User: The surface this nanobody covers is a patch of helices and loops on the CdiI immunity protein domain-containing protein from Actinopolyspora.

Target: MNEENAFETRFREAQLEDGHWRTASTDDYLAMWRELVALCEDGYDDITDEYEFDLQARDALEIALNDPALNEHEEISELRARVFEIDARIRDILCDHPVKNPDSHPWWNCYIPRFGRRDFAEDVYSRYGLSIRIVD

Starting binder: QVQLVESGGGLVQAEGSLRLSCLVSGDDIGKYKVGWYRQAPGKQREFVARINFLNFERYADSVRGRFTISKDNSKKTLYLQMGSLQPEDTAVYYCRLLKGRSYWGQGTQVTVSS

The predicted pose of the binder on its target:
């Protein structure tokens, strides 16, 4: 059964208002964010363009967390808790030195994991001049 | 154990078409990012296309508009439909599944003659 409750309906609208041409549910973006974090914990094994694409899941979740209408729904508390639990996992592995200006970018966009697999580490160095530990 | 087996490569004339297949065993391809990479002689392996578990597609600039990635979860098969092929598309094409780390097939040769 395809159920789209009032919370998810508003989230879809909020994404469109923010200029997204493609939308997905909160569960979809949670799954995408969780998977990216799990990959980073094992040593991310893709190029930085893919890393930045996958970060869009966290951008989308931030839209939901900041939307005034969604914040009046009871579902928001569980969503926030689930997002912050995943956030805490990746925060533990990010470099301290930003690669983008923290004043104009969210924290997940500014910091790179301090380790990754060879393709990622080499691409991070090529793009940002930052050396991270290569894991096998 | 996840295993990937590519097929569908061969020799084709410029402007021709080929369809590559990648059979994935040992897991459900619908759960992961899966894609195609290629490596021409003397060059580094390069990204071609991928589709993620939400069915979001991305293509390298050099193939956008000519290649189409797709999958059939029930057949555990990833596809690459290649159209308007050019000699510079000549390479070994590799299927990749990302589950913690990359899992790779052994590759299938595509040769585009002028």
């Amino acid at each position: 059964m395809n159920e789209e409750n009032a919370f998810e309906t508003r989230f879809r609208e909020a994404q469109l208002e923010d200029g997204h041409w493609r939308t997905a549910s909160t569960d979809d973006y949670l799954a995408m964010w969780r998977e990216l974090v799990a990959l980073c914990e094992d040593g991310y094994d893709d190029i930085t363009d893919e890393y930045e694409f996958d970060l869009q899941a966290r951008d989308a979740l931030e839209i939901a967390l900041n939307d005034p209408a969604l914040n009046e729904h009871e579902e928001i508390s569980e969503l926030r808790a689930r997002v912050f639990e995943i956030d805490a996992r990746i925060r533990d592995i990010l470099c301290d030195h930003p690669v983008k200006n923290p004043d104009s970018h969210p924290w997940w966009n500014c910091y790179i994991p301090r380790f990754g697999r060879r393709d990622f580490a080499e691409d991070v160095y090529s793009r940002y001049g930052l050396s991270i530990r290569i894991v096998d | 154990q996840v295993q990937l087996v590519e097929s569908g490569g061969g020799l084709v004339q410029a402007e021709g078409s080929l369809r590559l297949s990648c059979l994935v065993s040992g897991d459900d391809i619908g759960k992961y990012k899966v894609g195609w990479y290629r490596q021409a002689p003397g060059k580094q392996r390069e990204f071609v296309a991928r589709i993620n578990f939400l069915n979001f597609e991305r293509y390298a600039d050099s193939v956008r508009g000519r290649f189409t990635i797709s999958k059939d979860n029930s057949k555990k098969t990833l596809y690459l439909q290649m159209g308007s092929l050019q000699p510079e598309d000549t390479a070994v094409y590799y299927c990749r599944l990302l589950k913690g780390r990359s899992y790779w097939g052994q590759g299938t040769q595509v040769t585009v003659s002028s």

What does the patch offer?

Model: It has an acidic stretch, including target D45, D46, E50 and D54, alongside hydrophobic side chains such as target M32, L39 and F53. Numbering runs sequentially along each chain, without an antibody scheme. All structures and outcomes here are computed predictions, unverified by measurement.

User: The first trial pairs L54M with F56L in the binder's CDR2. What happens?

Model: L54 rests against target D28 and M32, and F56 against target R22 and F53. The variant is predicted to bind far worse than the starting design, which remains the current lead. No reliable pose emerges. Losing the aromatic ring may cost packing, but either replacement could be responsible.

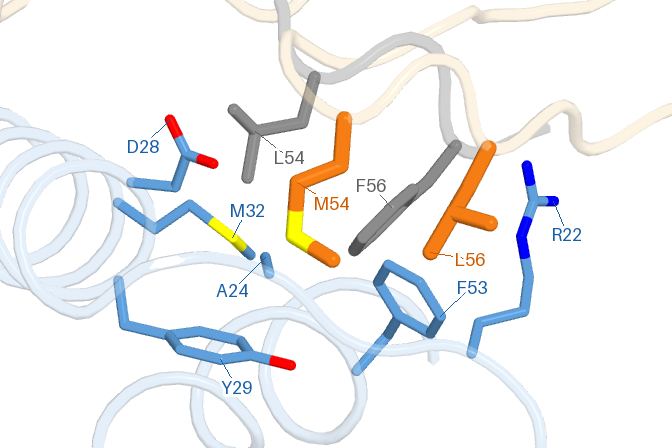
L54M and F56L near target R22, D28, M32 and F53, with old side chains gray, new ones orange and target residues blue. Throughout, dashed lines are the polar contacts of just the one model drawn; the text goes by what most predictions agree on, which may be fewer bonds.

User: What about L98Y in CDR3?

Model: L98 lies against target L39. Tyrosine comes out far behind in the prediction, with no dependable placement of the binder. Its larger, polar-tipped ring may fit poorly where the leucines meet.

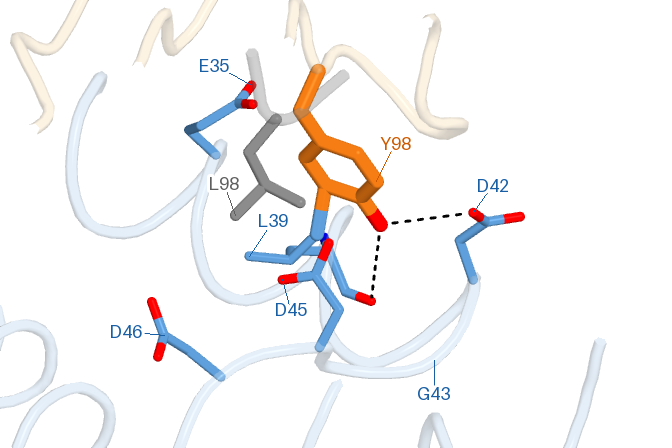
L98Y beside target E35, L39, D45 and D46.

User: And K33R with R58S?

Model: K33, in CDR1, forms salt bridges to target D46, E50 and D54, while R58, in CDR2, leans on target E50 and pairs with its charge. This variant is predicted to bind far worse, and its pose is uncertain. Arginine's broad tip might not fit the lysine's site, or serine might be too short to reach the target.

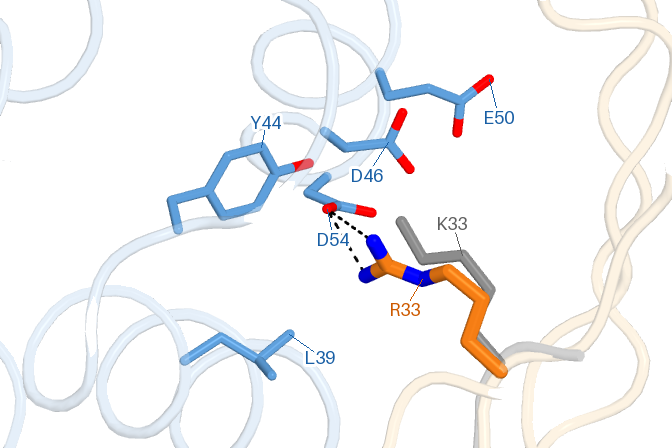
K33R among target D46, E50 and D54.

User: How does F56Y fare?

Model: F56 touches target R22 and F53. Tyrosine comes out behind the current lead in the prediction. It keeps those contacts, but binder Y37 loses its hydrogen bond to target D46, and binder R50 loses contact with target F53. Accommodating the hydroxyl may shift the binder.

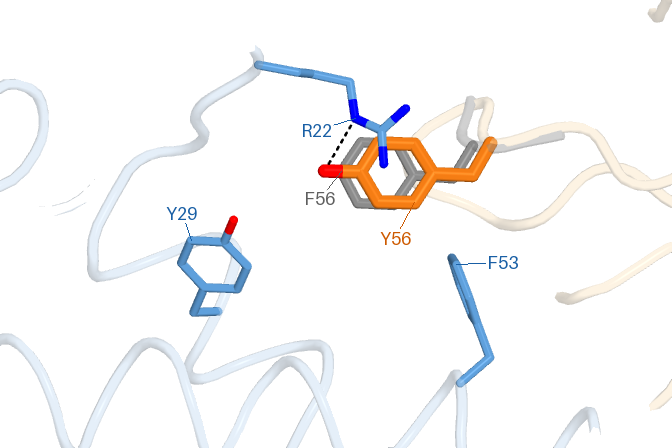
F56Y with target R22, Y29 and F53.

User: What does S102D do?

Model: S102, in CDR3, hydrogen-bonds to target D45 through both backbone and side chain. With aspartate, the design is predicted to bind far worse and has no settled pose. Repulsion between neighbouring carboxylates is a plausible cause.

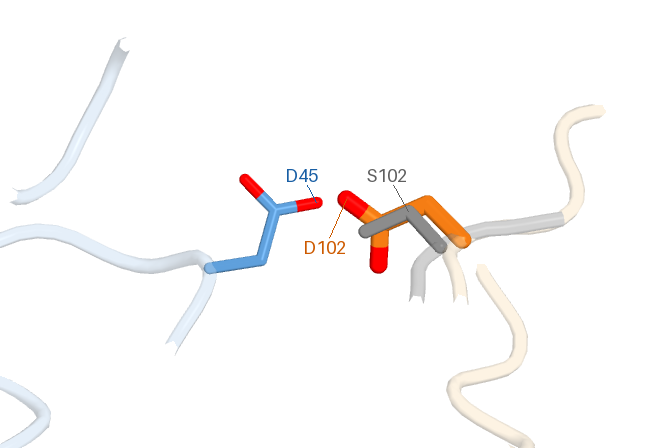
S102D next to target D45.

User: Suppose G30S is combined with R58Y?

Model: G30, in CDR1, has no lasting contact with the target, whereas R58 has its salt bridge to target E50. The pair falls far behind in the prediction, leaving no trustworthy interface. Tyrosine could be too bulky, or serine could restrict the loop; this trial cannot tell which.

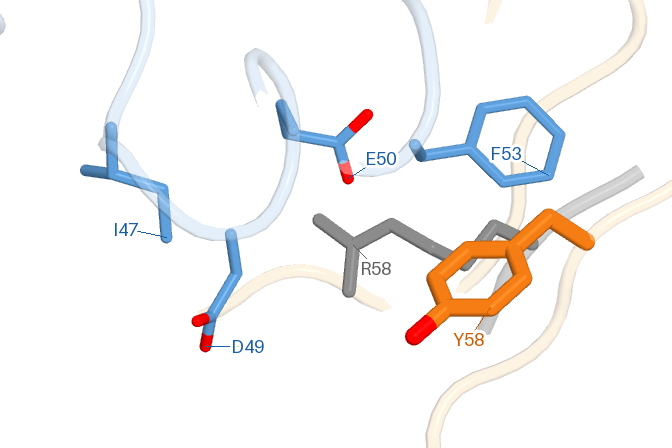
R58Y near target I47, D49, E50 and F53.

User: What about L98Q?

Model: The leucine's partner is again target L39. Glutamine is predicted to bind far worse, without a clear pose. Taken with tyrosine, this suggests that the site prefers a compact, nonpolar side chain.

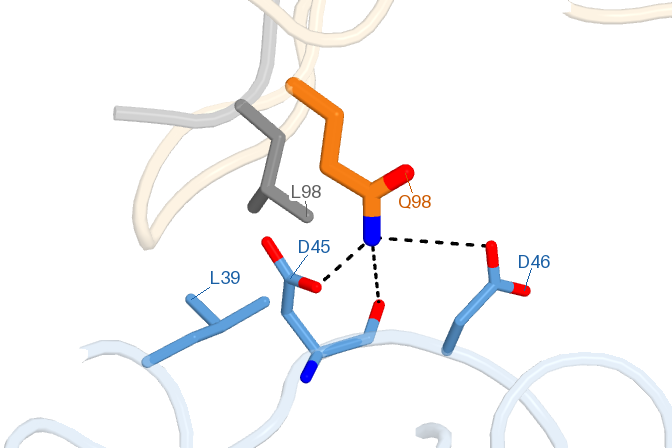
L98Q beside target L39, D45 and D46.

User: And I29L together with G100R?

Model: I29, in CDR1, makes no consistent contact, and G100, in CDR3, only grazes target L39, D42, G43 and R117. The variant comes out about level in the prediction, so neither replacement is kept. L29 stays out of the interface, while R100 lies against target D42 and forms a salt bridge. The cost of immobilising arginine and stripping its water may cancel that gain.

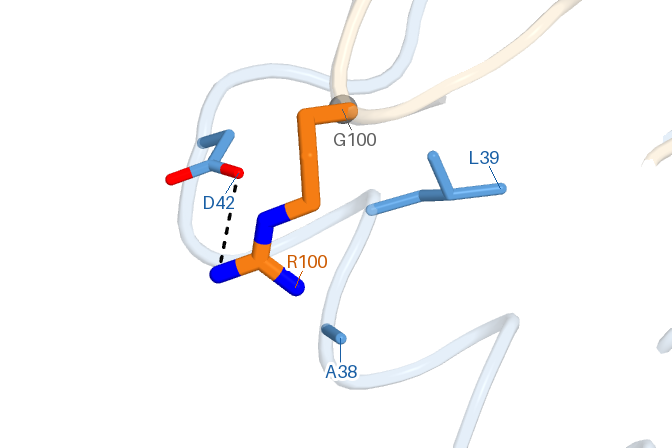
G100R with target A38, L39 and D42.

User: How does F56V compare?

Model: The original ring sits against target R22 and F53. Valine lands far behind in the prediction, and the binder's position becomes doubtful. A short, branched side chain probably cannot cover the same surface.

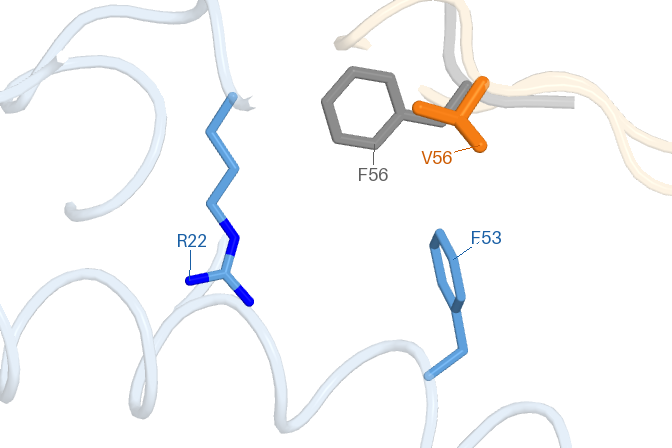
F56V near target R22 and F53.

User: What happens with R58H and R101Q?

Model: R58 pairs with target E50, and R101, in CDR3, rests against target R117. This design is predicted to bind better and becomes the current lead, carrying both replacements forward.

H58 hydrogen-bonds to target E50 and fits against target E50 and F53, while Q101 only brushes target D45 and R117. Binder F47, in the framework, gains contact with target I47 and E50. Binder K33 gains a hydrogen bond to target Y44 but loses its bridge to target E50. Histidine may suit this partly acidic, partly aromatic spot, and glutamine may ease repulsion from target R117, but neither can be credited alone.

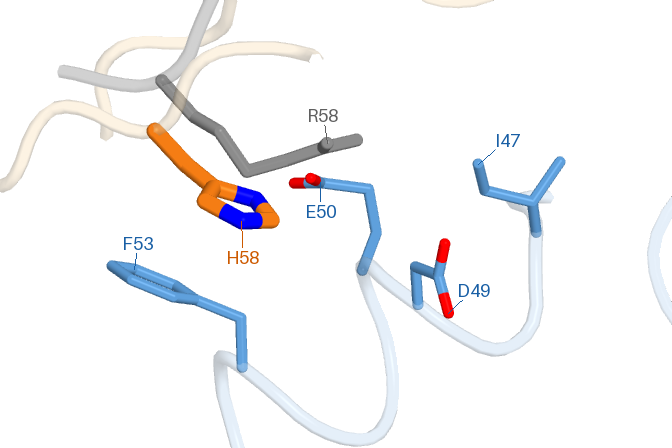
R58H among target I47, D49, E50 and F53.

User: From there, what do F53Y and S102T do?

Model: The binder's own F53, in CDR2, covers target A31, M32 and E35, and S102 bonds to target D45. The combination comes out far behind the current lead in the prediction, with no convincing pose. A hydroxyl might be unwelcome near the methionine, or threonine's methyl might disturb the hydrogen bonds.

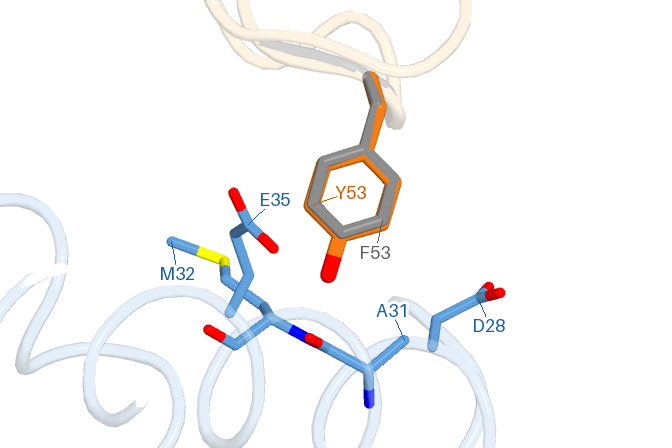
F53Y laid onto the earlier design's pose, near target D28, A31, M32 and E35.

User: And H58K with S102Q?

Model: H58 contacts target E50 and F53, while S102 holds target D45. The result is predicted to bind far worse. K58 makes a salt bridge to target E50 but gives up histidine's packing. Q102 hydrogen-bonds to target D45 and D119, and binder L54 reaches target Y29.

Meanwhile, the binder's framework loses the links from Y37 to target D46, R45 to target D119, and F47 to target I47. These losses may outweigh the new bonds, though the replacements' shares are unknown.

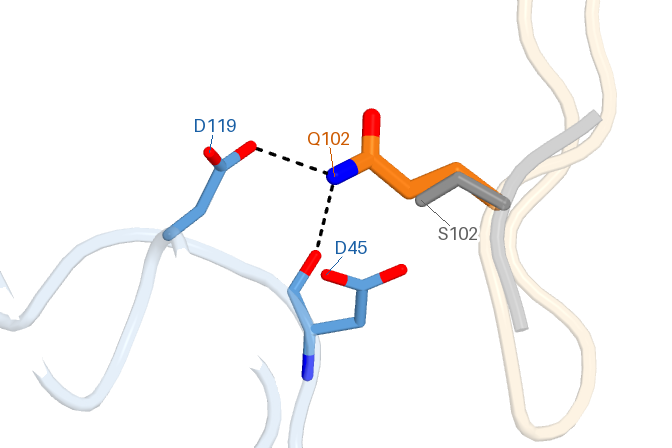
S102Q with target D45 and D119.

User: What about L54F plus F56M?

Model: L54 meets target D28 and M32, and in the current lead F56 touches target R22, Y29, M32 and Q56. In the prediction, this pair comes out far behind and cannot be placed reliably. Both positions remain hydrophobic, so shape probably matters too.

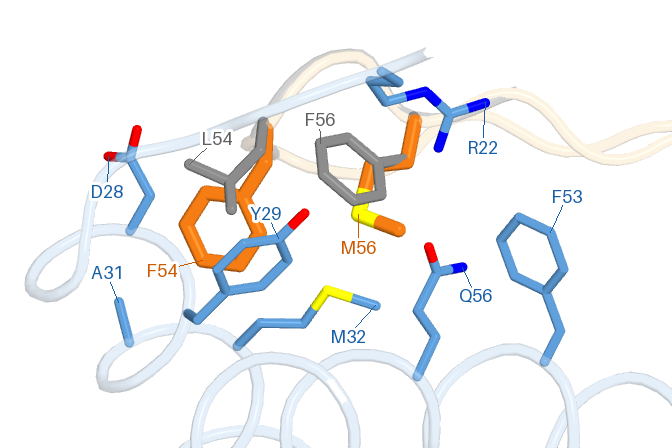
L54F and F56M laid onto the earlier design's pose, near target R22, D28, Y29 and M32.

User: How do F56W and H58Y fare?

Model: F56 occupies that same site by target R22 and M32, and H58 sits on target E50 and F53. The variant is predicted to bind far worse, and its interface is unresolved. Both rings grow, so crowding at either site is possible.

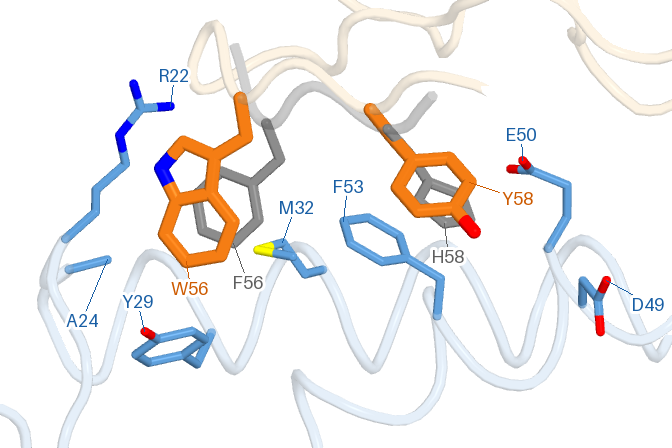
F56W and H58Y near target R22, M32, E50 and F53.

User: What does R96E do in CDR3?

Model: R96 forms a salt bridge with target D46 and a hydrogen bond to the backbone of target D45. Glutamate comes out far behind in the prediction, with no credible pose. Reversing the charge probably turns attraction to this acidic loop into repulsion.

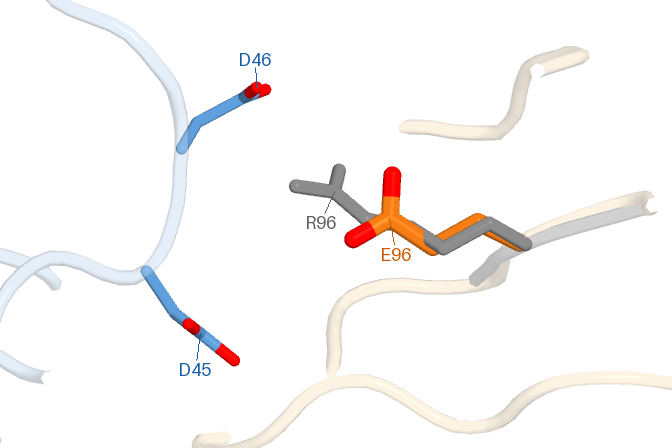
R96E laid onto the earlier design's pose, beside target D45 and D46.

User: And R50P in CDR2?

Model: R50 lies against target E50 and F53, with salt bridges to target E50 and D54. The proline variant is predicted to bind better and becomes the current lead.

P50 keeps only the packing against target E50. Binder K33 regains its bridge to target E50 while losing its links to target Y44 and D46. Binder F47 trades contact with target E50 for D49, and binder L98 adds target D45. These contacts do not clearly explain the gain. Proline may stiffen the backbone, or removing arginine may relieve competition with K33 for the same acids.

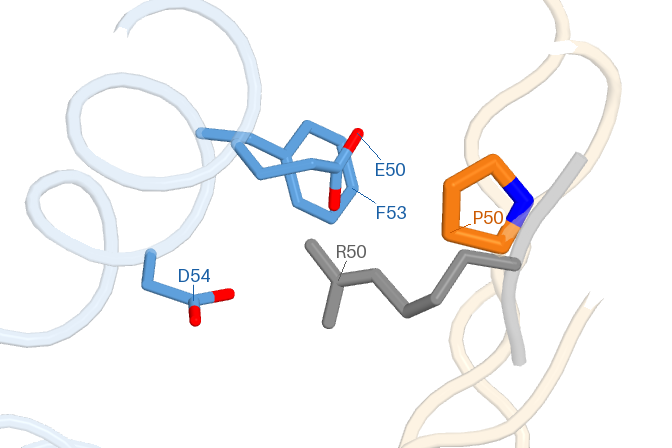
R50P with target E50, F53 and D54.

User: What happens with N55Q?

Model: N55, in CDR2, makes only glancing contact with target R22. Glutamine is predicted to bind far worse, with no well-defined pose. So faint a contact does not account for that; asparagine may instead support the loop's turn.

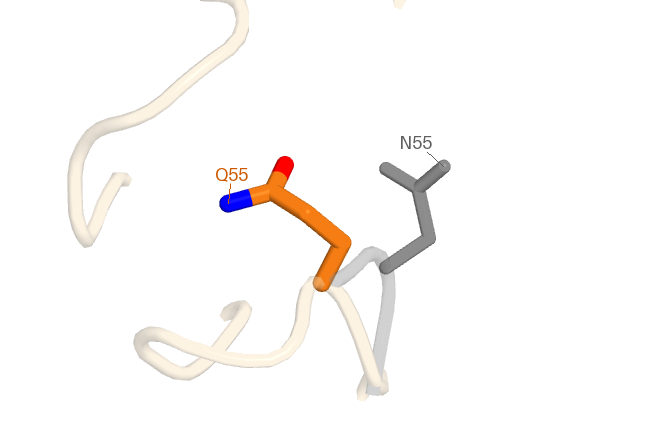
N55Q laid onto the earlier design's pose, with no target residue close enough to draw.

User: Which design is best overall?

Model: The one carrying R50P, R58H and R101Q. It is predicted to bind far better than the start, with a confidently modelled interface.

Final binder: QVQLVESGGGLVQAEGSLRLSCLVSGDDIGKYKVGWYRQAPGKQREFVAPINFLNFEHYADSVRGRFTISKDNSKKTLYLQMGSLQPEDTAVYYCRLLKGQSYWGQGTQVTVSS

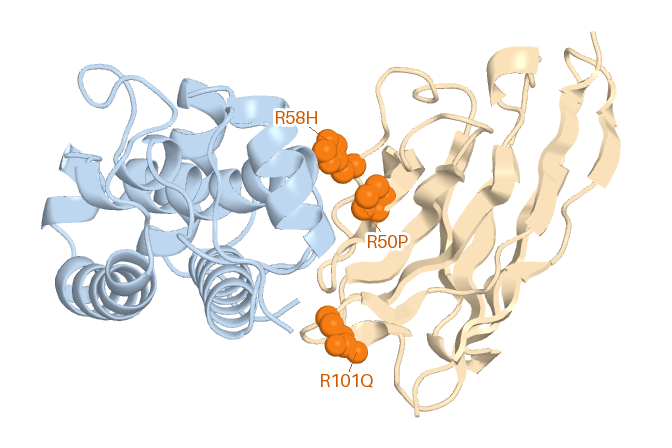
The whole final complex, with the target pale blue, the binder pale orange and the side chains changed by R50P, R58H and R101Q as orange spheres.

User: What does this target want from a binder?

Model: The predictions favor well-placed positive charges, with binder K33 facing target E50 and D54, and binder R96 facing target D46. They also favor a small hydrogen-bonding residue, S102, at target D45. The framework contributes Y37 at target D46, R45 at target D119, and F47 at target I47 and D49. More positive charge does not always help: proline is preferred to arginine at binder position 50, as are histidine at 58 and glutamine at 101, taken together.

For packing, they favor binder F53, L54 and F56 around target M32, and the compact L98 against target L39. On the binder, they argue against acids at 96 or 102, tyrosine or glutamine at 98, valine or tyrosine at 56, and lengthening N55 to glutamine.